Q: What is the target, and where does the binder sit?

A: It is a MutT/nudix family protein. A minibinder lays two helices across a site formed by a helix near the target's C-terminus, neighbouring strands and loops. All structures and outcomes here are computed predictions of that interface, not measurements.

Q: The target sequence is MGYVEDLRTLVGNQPFLLVRPSVAILNEKGQILLVKYQDQTWGIPGGLMELGETVEECIRREVKEEINIEIGSVQLFGVYSGEKLYTKLKNGHEYYNIIIGYLCTEYNGQLKPDGNEVIEAEFFDLNKIPEKTDPYIKQKLEQLGPKLQFILRASQ

The starting binder, our first baseline, is MKATVATLLKLLKIANSLIEERAKAGGDDDDIKRIRRKLISIAVIVLAKDDDDDDDDDDNEEEIKKLYKEIMDVLREVLGFFSNKAAQQQ

Structure prediction before any mutation:
């Protein structure tokens, strides 16, 4: 029985906070790795933190489990929270997520979705993010894309 | 001299231009791919600071110095490649 399930048993249907470490993995072309979930939505790799692990350990475990990738050095990018990170599941359970976002550009292995939680994994141009992507993530990536491309253009 | 986010953005463009010149001269080898990934990592972090509406410049000063040093390390590595190539051509 996992930590979140145990907590839900104690608090019933009341909303509570979840910690979701996540990692933006970028390749040398500036494309971001997204994963597709069973509900057909795209998001950044990561998942729920377990008791006793560090945020970085969580990220490495989740990426390995979800898409079979080993990641190298990670760098804290930002912490996101608030009303825009509210989630309500089909069973009526409510959460406010705290996303601890990391950046990584070092990785090894072949993308291999686990077939359970994650059904697809793919690198996308920041200007071509899939339509069914988490709206908050999509907004942030669309803001970043043009600025990064401006830096990456060759000098004339 | 007081480094700013604007300064870092200008340096990132210069570094990218030199990286691409190196790629033309020496090909897309594993070293150039590693350097590109490093540049992209730094660029994303600098761009995140550019979007921050926080007016407290003093809190950012040490991180801006650190990012500046990281960009200079990239520049030195790319410039070292050009120095070695020139020596090999006589």

Is Leu47→Ile, in the binder's second helix, bad news for predicted binding?

A: No, predicted binding rises, and this becomes the baseline. Both side chains rest against the target's Leu144, Lys147, Leu148 and Ile151. With the partners unchanged, isoleucine's branching near the backbone may simply fit this largely hydrophobic surface better.

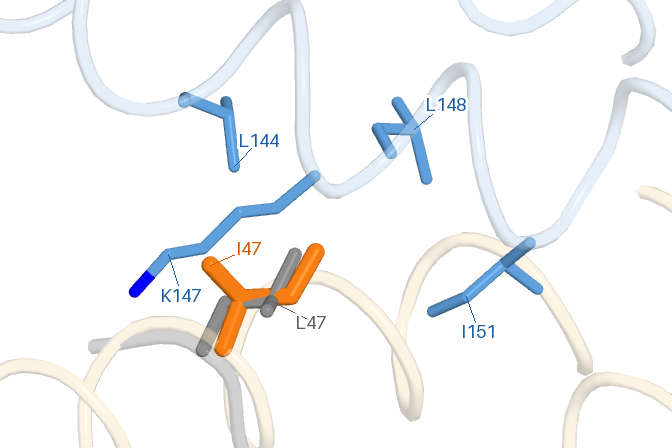
Leu47→Ile beside target Leu144, Lys147, Leu148 and Ile151, with the old side chain gray, the new one orange and target residues blue. Only one of the repeated predictions is pictured each time, with dashes for its possible hydrogen bonds; some don't hold up in repeat predictions, and the text doesn't count them.

Q: Would Leu12→Tyr/Glu20→Leu bind better or worse than the baseline?

A: Far worse, by prediction, so the baseline stays. In the first helix, Leu12 lies against target Ile151, while Glu20 has no lasting contact. The variant cannot be placed reliably on the target. Tyrosine may be too bulky there, but the two mutations cannot be separated.

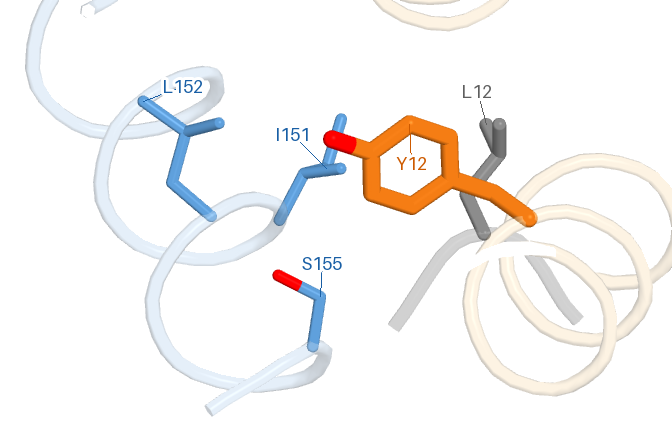
Leu12→Tyr near target Ile151, Leu152 and Ser155.

Q: How would you characterise the effect of Ile47→Val?

A: Strongly unfavourable for modelled binding, so Ile47 stays. Valine still meets target Leu144 and Lys147 but no longer reaches Leu148 or Ile151, and binder Val44 loses touch with Leu144. Valine branches as isoleucine does but is a carbon shorter, so this position seems to need reach as well as shape.

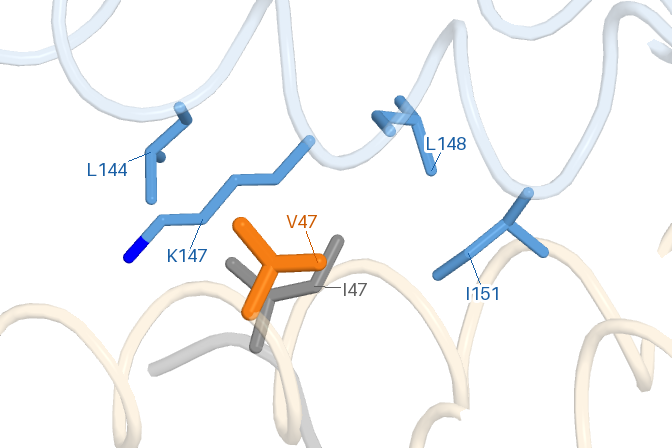
Ile47→Val with target Leu144, Lys147, Leu148 and Ile151.

Q: Which word fits Val44→Asp, stronger or weaker?

A: Weaker, and by a wide predicted margin, so it is dropped. Val44, on the second helix, nestles among the target's Phe77, Leu103 and Leu144. With aspartate, no dependable bound arrangement emerges. Burying a charge among hydrophobic side chains, away from water, is the likely cost.

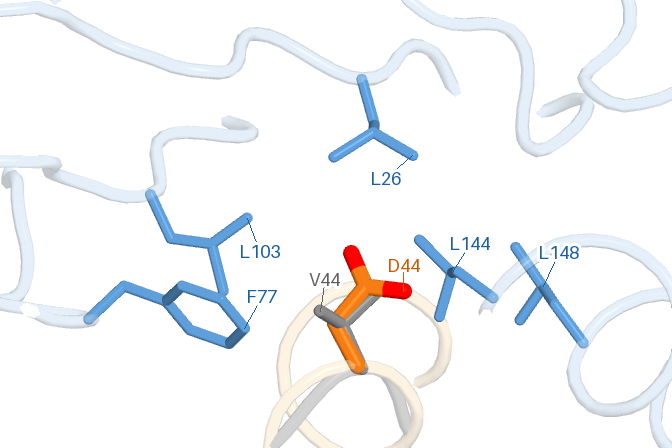
Val44→Asp laid onto the earlier design's pose, among target Leu26, Phe77, Leu103, Leu144 and Leu148.

Q: Does Ser17→Phe weaken binding?

A: No, predicted binding looks unaffected, and the baseline stands. Ser17, on the first helix, only grazes target Ala154, and phenylalanine finds no stable partner. A large hydrophobic ring presumably offers little without a surface to cover.

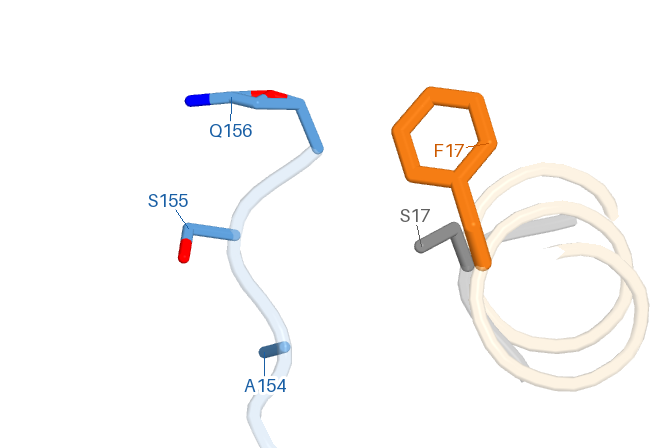
Ser17→Phe near target Ala154, Ser155 and Gln156.

Q: What is the net effect of Ser41→Phe/Ile45→Met?

A: A net gain in predicted binding, and both carry forward. Both sit on the second helix, facing the target's strands. Ser41 only brushes target Leu103 and Thr105, whereas phenylalanine presses against both and Gln75. Met45 keeps isoleucine's partners, Gln75 and Leu103. Elsewhere, binder Leu9 gains contact with target Ile151, while binder Asn16 loses a hydrogen bond to that residue's backbone. The ring filling spare room is a plausible explanation, though neither mutation is tested alone.

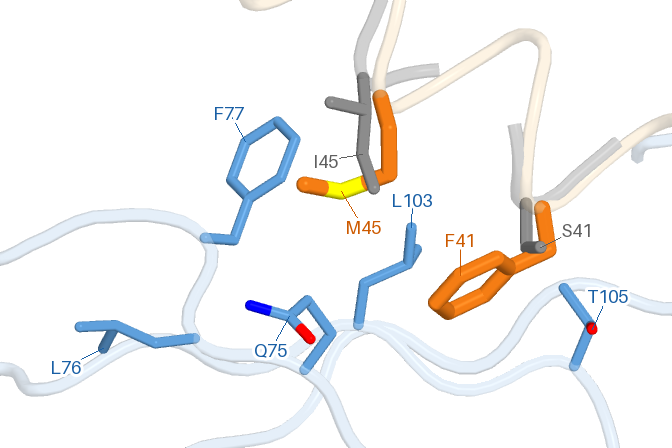
Ser41→Phe/Ile45→Met against target Gln75, Phe77, Leu103 and Thr105.

Q: Is Asp51→Val bad news for binding?

A: No, the prediction is neutral, and Asp51 stays. It forms a salt bridge with target Lys147, while valine only skims Lys147 and Gln143. Neighbouring binder Asp50 takes over the bridge, which may offset the loss. Binder Asn16 also regains its bond to target Ile151, as binder Leu9 slips away.

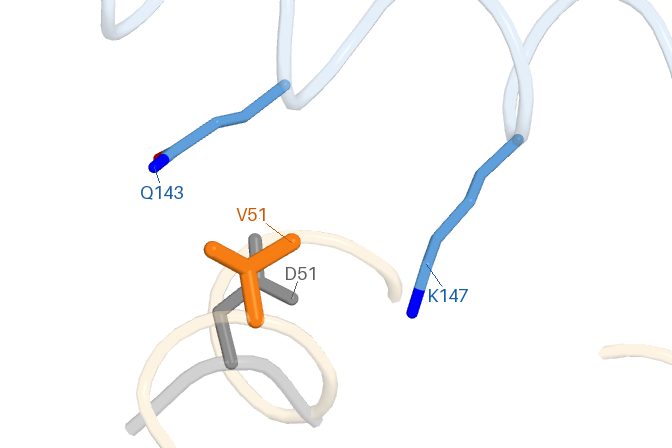
Asp51→Val beside target Gln143 and Lys147.

Q: Would Lys13→Arg/Ile40→Val bind better or worse?

A: Neither; it is predicted to be about the same and is not kept. On the first helix, arginine still leans on target Phe150 but lacks lysine's hydrogen bond to its backbone and contact with Ile151. On the second, Val40 retains isoleucine's target partners, Leu26, Glu28, Gly30 and Leu152, so shortening seems easier to tolerate here than at binder position 47.

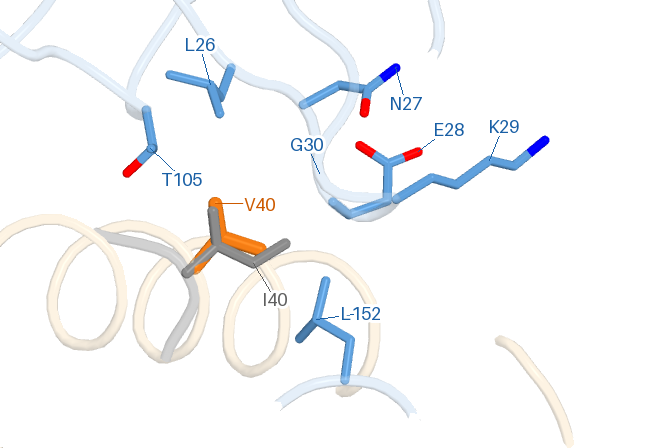
Ile40→Val among target Leu26, Glu28, Gly30 and Leu152.

Q: How would you describe the effect of Arg22→Tyr?

A: Neutral: modelled binding is essentially unaltered, and Arg22 stays. Neither side chain at this first-helix position makes sustained contact with the target, which probably explains why trading a charge for a ring matters so little.

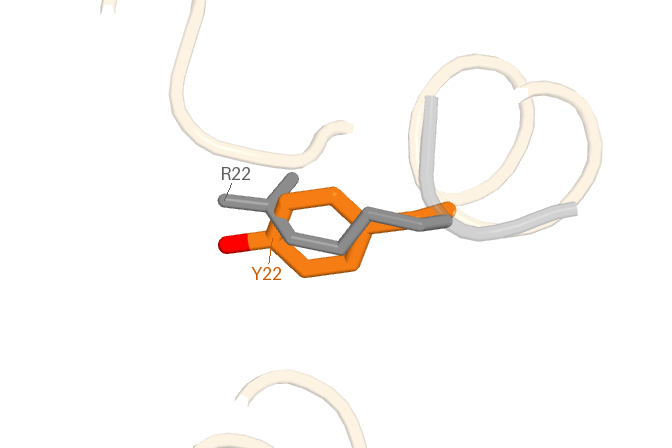
Arg22→Tyr, with no target residue close enough to be drawn.

Q: Is Lys33→Asp/Asp51→Leu stronger or weaker?

A: Stronger, by prediction, making it the new baseline. Leu51 settles against target Gln143 and Lys147, which valine only skimmed, perhaps because its longer side chain can cover their carbon stems. Binder Asp50 again picks up the salt bridge and Asn16 its bond to target Ile151, but both also happen in the neutral valine design.

Other changes look unhelpful. Asp33, early in the second helix, touches target Glu28 as lysine does but brings like charges together, and binder Arg37 loses hydrogen bonds to target Tyr107. Leucine is the likelier contributor, although this design cannot establish that.

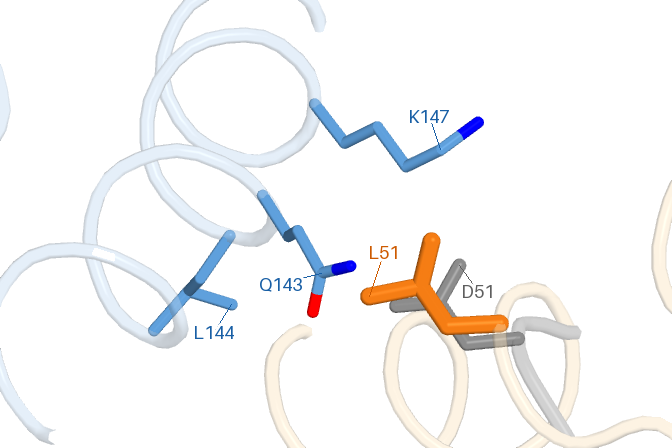
Asp51→Leu beside target Gln143, Leu144 and Lys147.

Q: Does Asn16→Asp/Phe41→Leu weaken binding?

A: Yes, predicted binding falls sharply, and the pair is discarded. Asn16, on the first helix, hydrogen-bonds to the backbone of target Ile151 and Leu152. Aspartate still touches Leu152 but loses both bonds, as expected for a side chain that cannot donate to backbone carbonyls. Leu41 keeps phenylalanine's target partners, Gln75, Leu103 and Thr105, with less bulk. The lost bonds are a natural suspect, but either mutation could contribute.

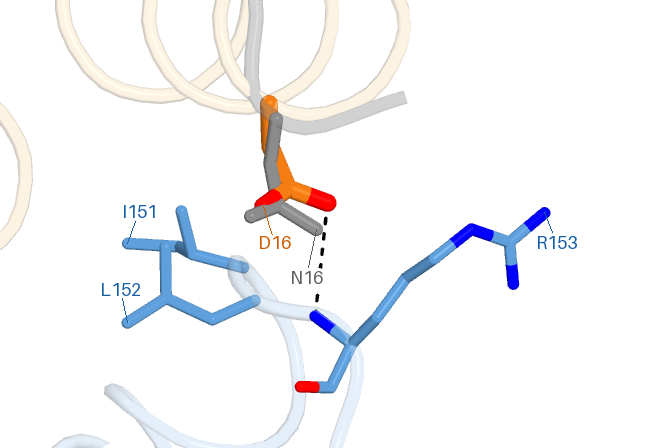
Asn16→Asp beside target Ile151, Leu152 and Arg153.

Q: What is the net effect of Arg36→Val/Leu51→Trp?

A: A large net loss in predicted binding, so the baseline holds. Arg36, on the second helix, lies against target Glu28, and Leu51 against Gln143 and Lys147. The variant has no trustworthy placement, leaving no new contacts to read. Losing a positive charge beside glutamate could hurt, as could crowding from tryptophan.

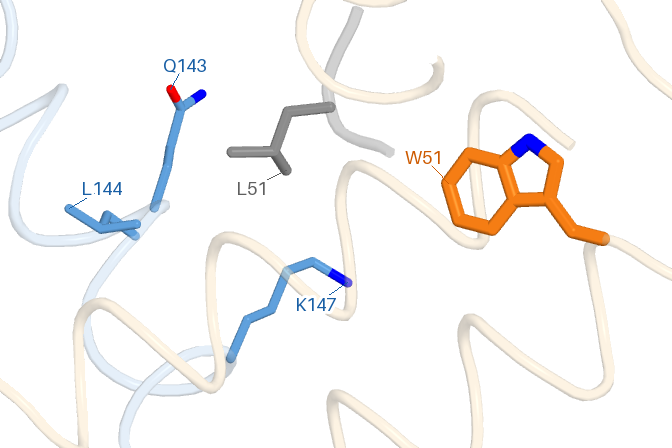
Leu51→Trp laid onto the earlier design's pose, near target Gln143, Leu144 and Lys147.

Q: Is Leu9→Arg/Leu39→Lys bad news for binding?

A: Yes, modelled binding suffers badly, and both leucines stay. Leu9, on the first helix, only just reaches target Ile151, and Leu39, on the second, only just reaches Leu152. Such light contacts hardly explain why the variant has no convincing bound position. The charges may be unwelcome beside hydrophobic target residues, or may disturb the binder's own packing.

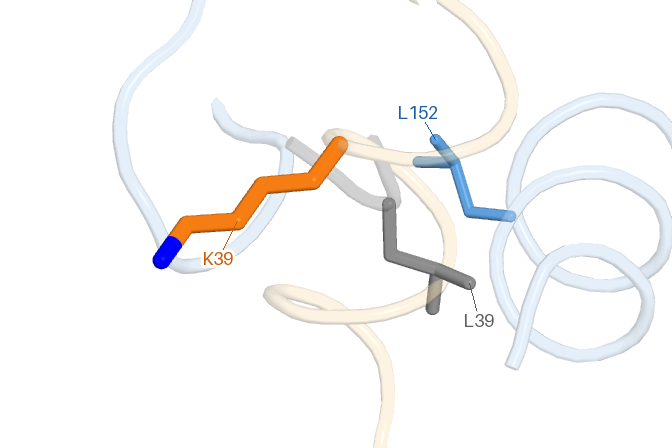
Leu39→Lys near target Leu152.

Q: Would Arg37→Asn bind better or worse than the baseline?

A: Worse, according to the prediction, so Arg37 remains. From the second helix, both side chains touch target Glu28 and Thr105, and the hydrogen bonds with Thr105 persist. Asparagine even adds one to Glu28's backbone, so the contacts do not explain the decline. Arginine's length or positive charge may suit this acidic neighbourhood.

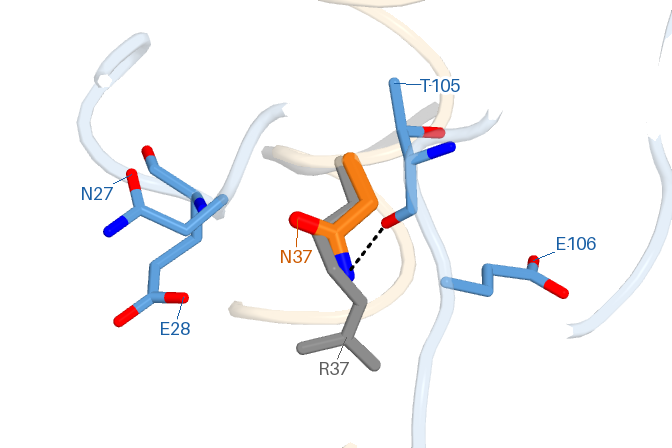
Arg37→Asn among target Asn27, Glu28, Thr105 and Glu106.

Q: How would you characterise Ala48→Asn?

A: Neutral for predicted binding, and it is not adopted. Ala48, on the second helix, rests on target Phe77. Asparagine keeps that contact and adds a hydrogen bond to Phe77's backbone, which may only repay the cost of pulling its amide away from water.

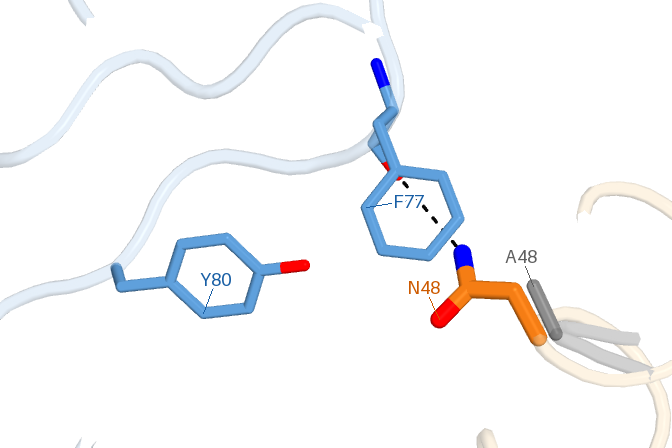
Ala48→Asn near target Phe77 and Tyr80.

Q: Stronger or weaker for Lys13→Gln/Ala48→Gly?

A: Neither; predicted binding is about equal, so the baseline is unchanged. Glutamine preserves lysine's contact with target Phe150 and the hydrogen bond to its backbone, suggesting that a positive charge is not essential there. Gly48 makes only faint contact with target Phe77, while binder Arg37 gains a salt bridge to target Glu106.

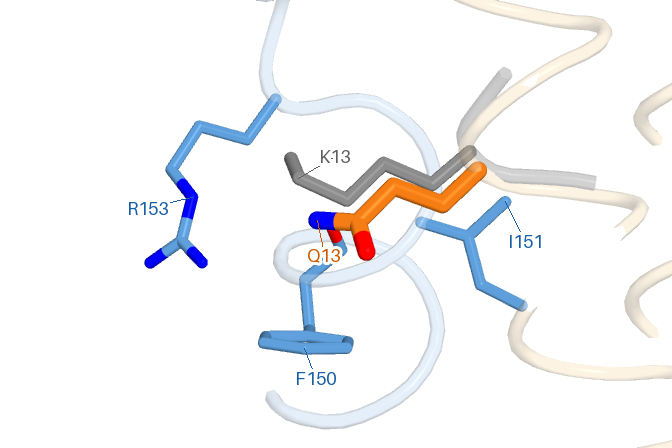
Lys13→Gln beside target Phe150, Ile151 and Arg153.

Q: Does Leu9→Tyr/Ala48→Gly weaken binding?

A: No, it is predicted to strengthen it, and both join the baseline. Where Leu9 only grazes target Ile151, tyrosine lies across Ile151 and Lys147, and binder Lys13 also gains contact with Ile151. Gly48 again loosens the contact with target Phe77. Since glycine also appears in the previous, neutral design, the ring's wider coverage is the likelier cause, though tyrosine is not tested alone.

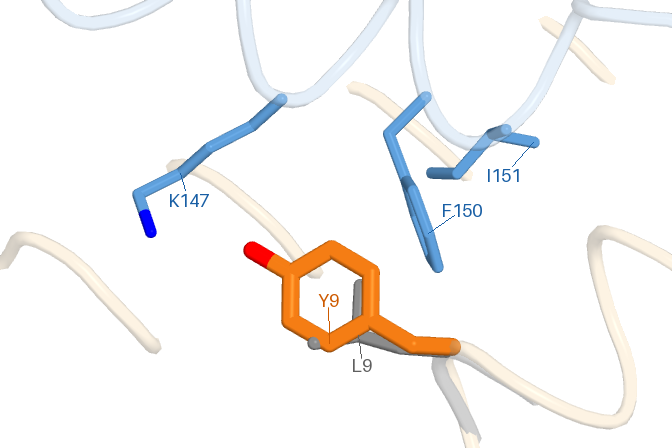
Leu9→Tyr beside target Lys147, Phe150 and Ile151.

Q: What is the net effect of Lys13→Arg/Glu21→Arg?

A: No net effect on predicted binding, so neither is kept. Arg13 retains lysine's contacts with target Phe150 and Ile151 and the bond to Phe150's backbone. It loses the bond to target Arg153's backbone and sits near that residue's like charge, apparently at little cost. Position 21, on the binder's first helix, has no consistent target contact either way.

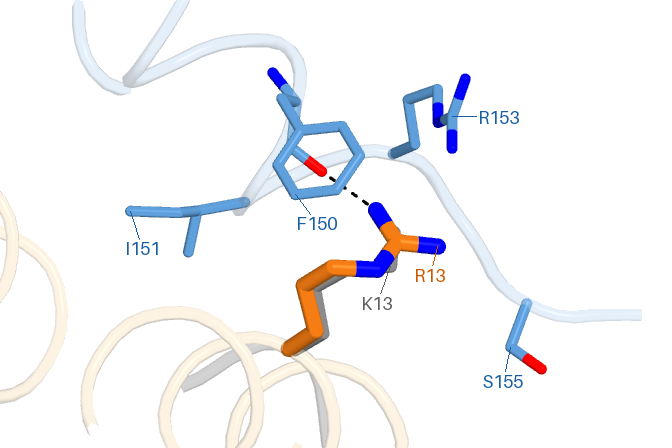
Lys13→Arg near target Phe150, Ile151, Arg153 and Ser155.

Q: Which design is best overall?

A: The one carrying Leu9→Tyr/Lys33→Asp/Ser41→Phe/Ile45→Met/Leu47→Ile/Ala48→Gly/Asp51→Leu. It is predicted to bind far better than the start, with a confidently modelled interface.

Its sequence is MKATVATLYKLLKIANSLIEERAKAGGDDDDIDRIRRKLIFIAVMVIGKDLDDDDDDDDNEEEIKKLYKEIMDVLREVLGFFSNKAAQQQ

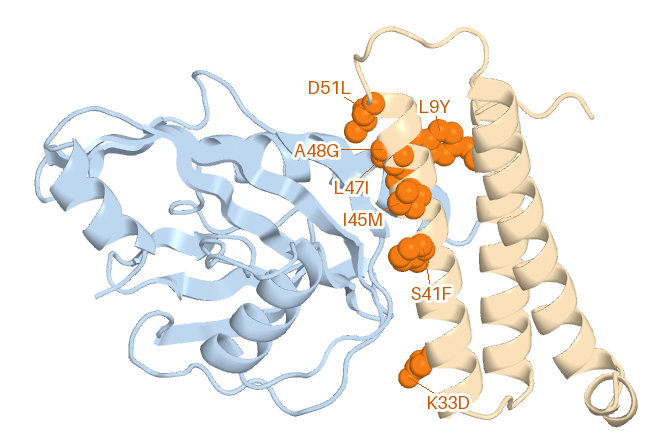
The whole final complex, with the target pale blue, the binder pale orange and side chains that differ from the start shown as orange spheres.

Q: What does this target want from a binder?

A: The predictions favour a well-fitted hydrophobic face on the binder's second helix. Val44 sits among target Phe77, Leu103 and Leu144, and isoleucine at binder position 47 suits the target's helix better than leucine or valine. Around them, binder Ile40 covers target Leu26 and Leu152, Phe41 and Met45 cover the strands, and Leu51 meets target Gln143 and Lys147. On the first helix, binder Tyr9 and Leu12 lie against target Ile151. Most of these preferences rest on paired mutations, so they are less certain than those at 44 and 47.

At the rim, the predictions favour a hydrogen-bond donor, Asn16, facing the target's backbone, and the long, positive Arg37 near target Glu28 and Thr105, while binder Asp50 pairs with target Lys147. Binder positions 13, 17, 21, 22 and 48 appear tolerant of the replacements tried.

The clearest things to avoid are a negative charge at binder position 44 and shorter side chains at 47 or 37. Paired results also caution against tyrosine at 12, aspartate at 16, valine at 36, leucine at 41, tryptophan at 51 and positive charges at 9 or 39.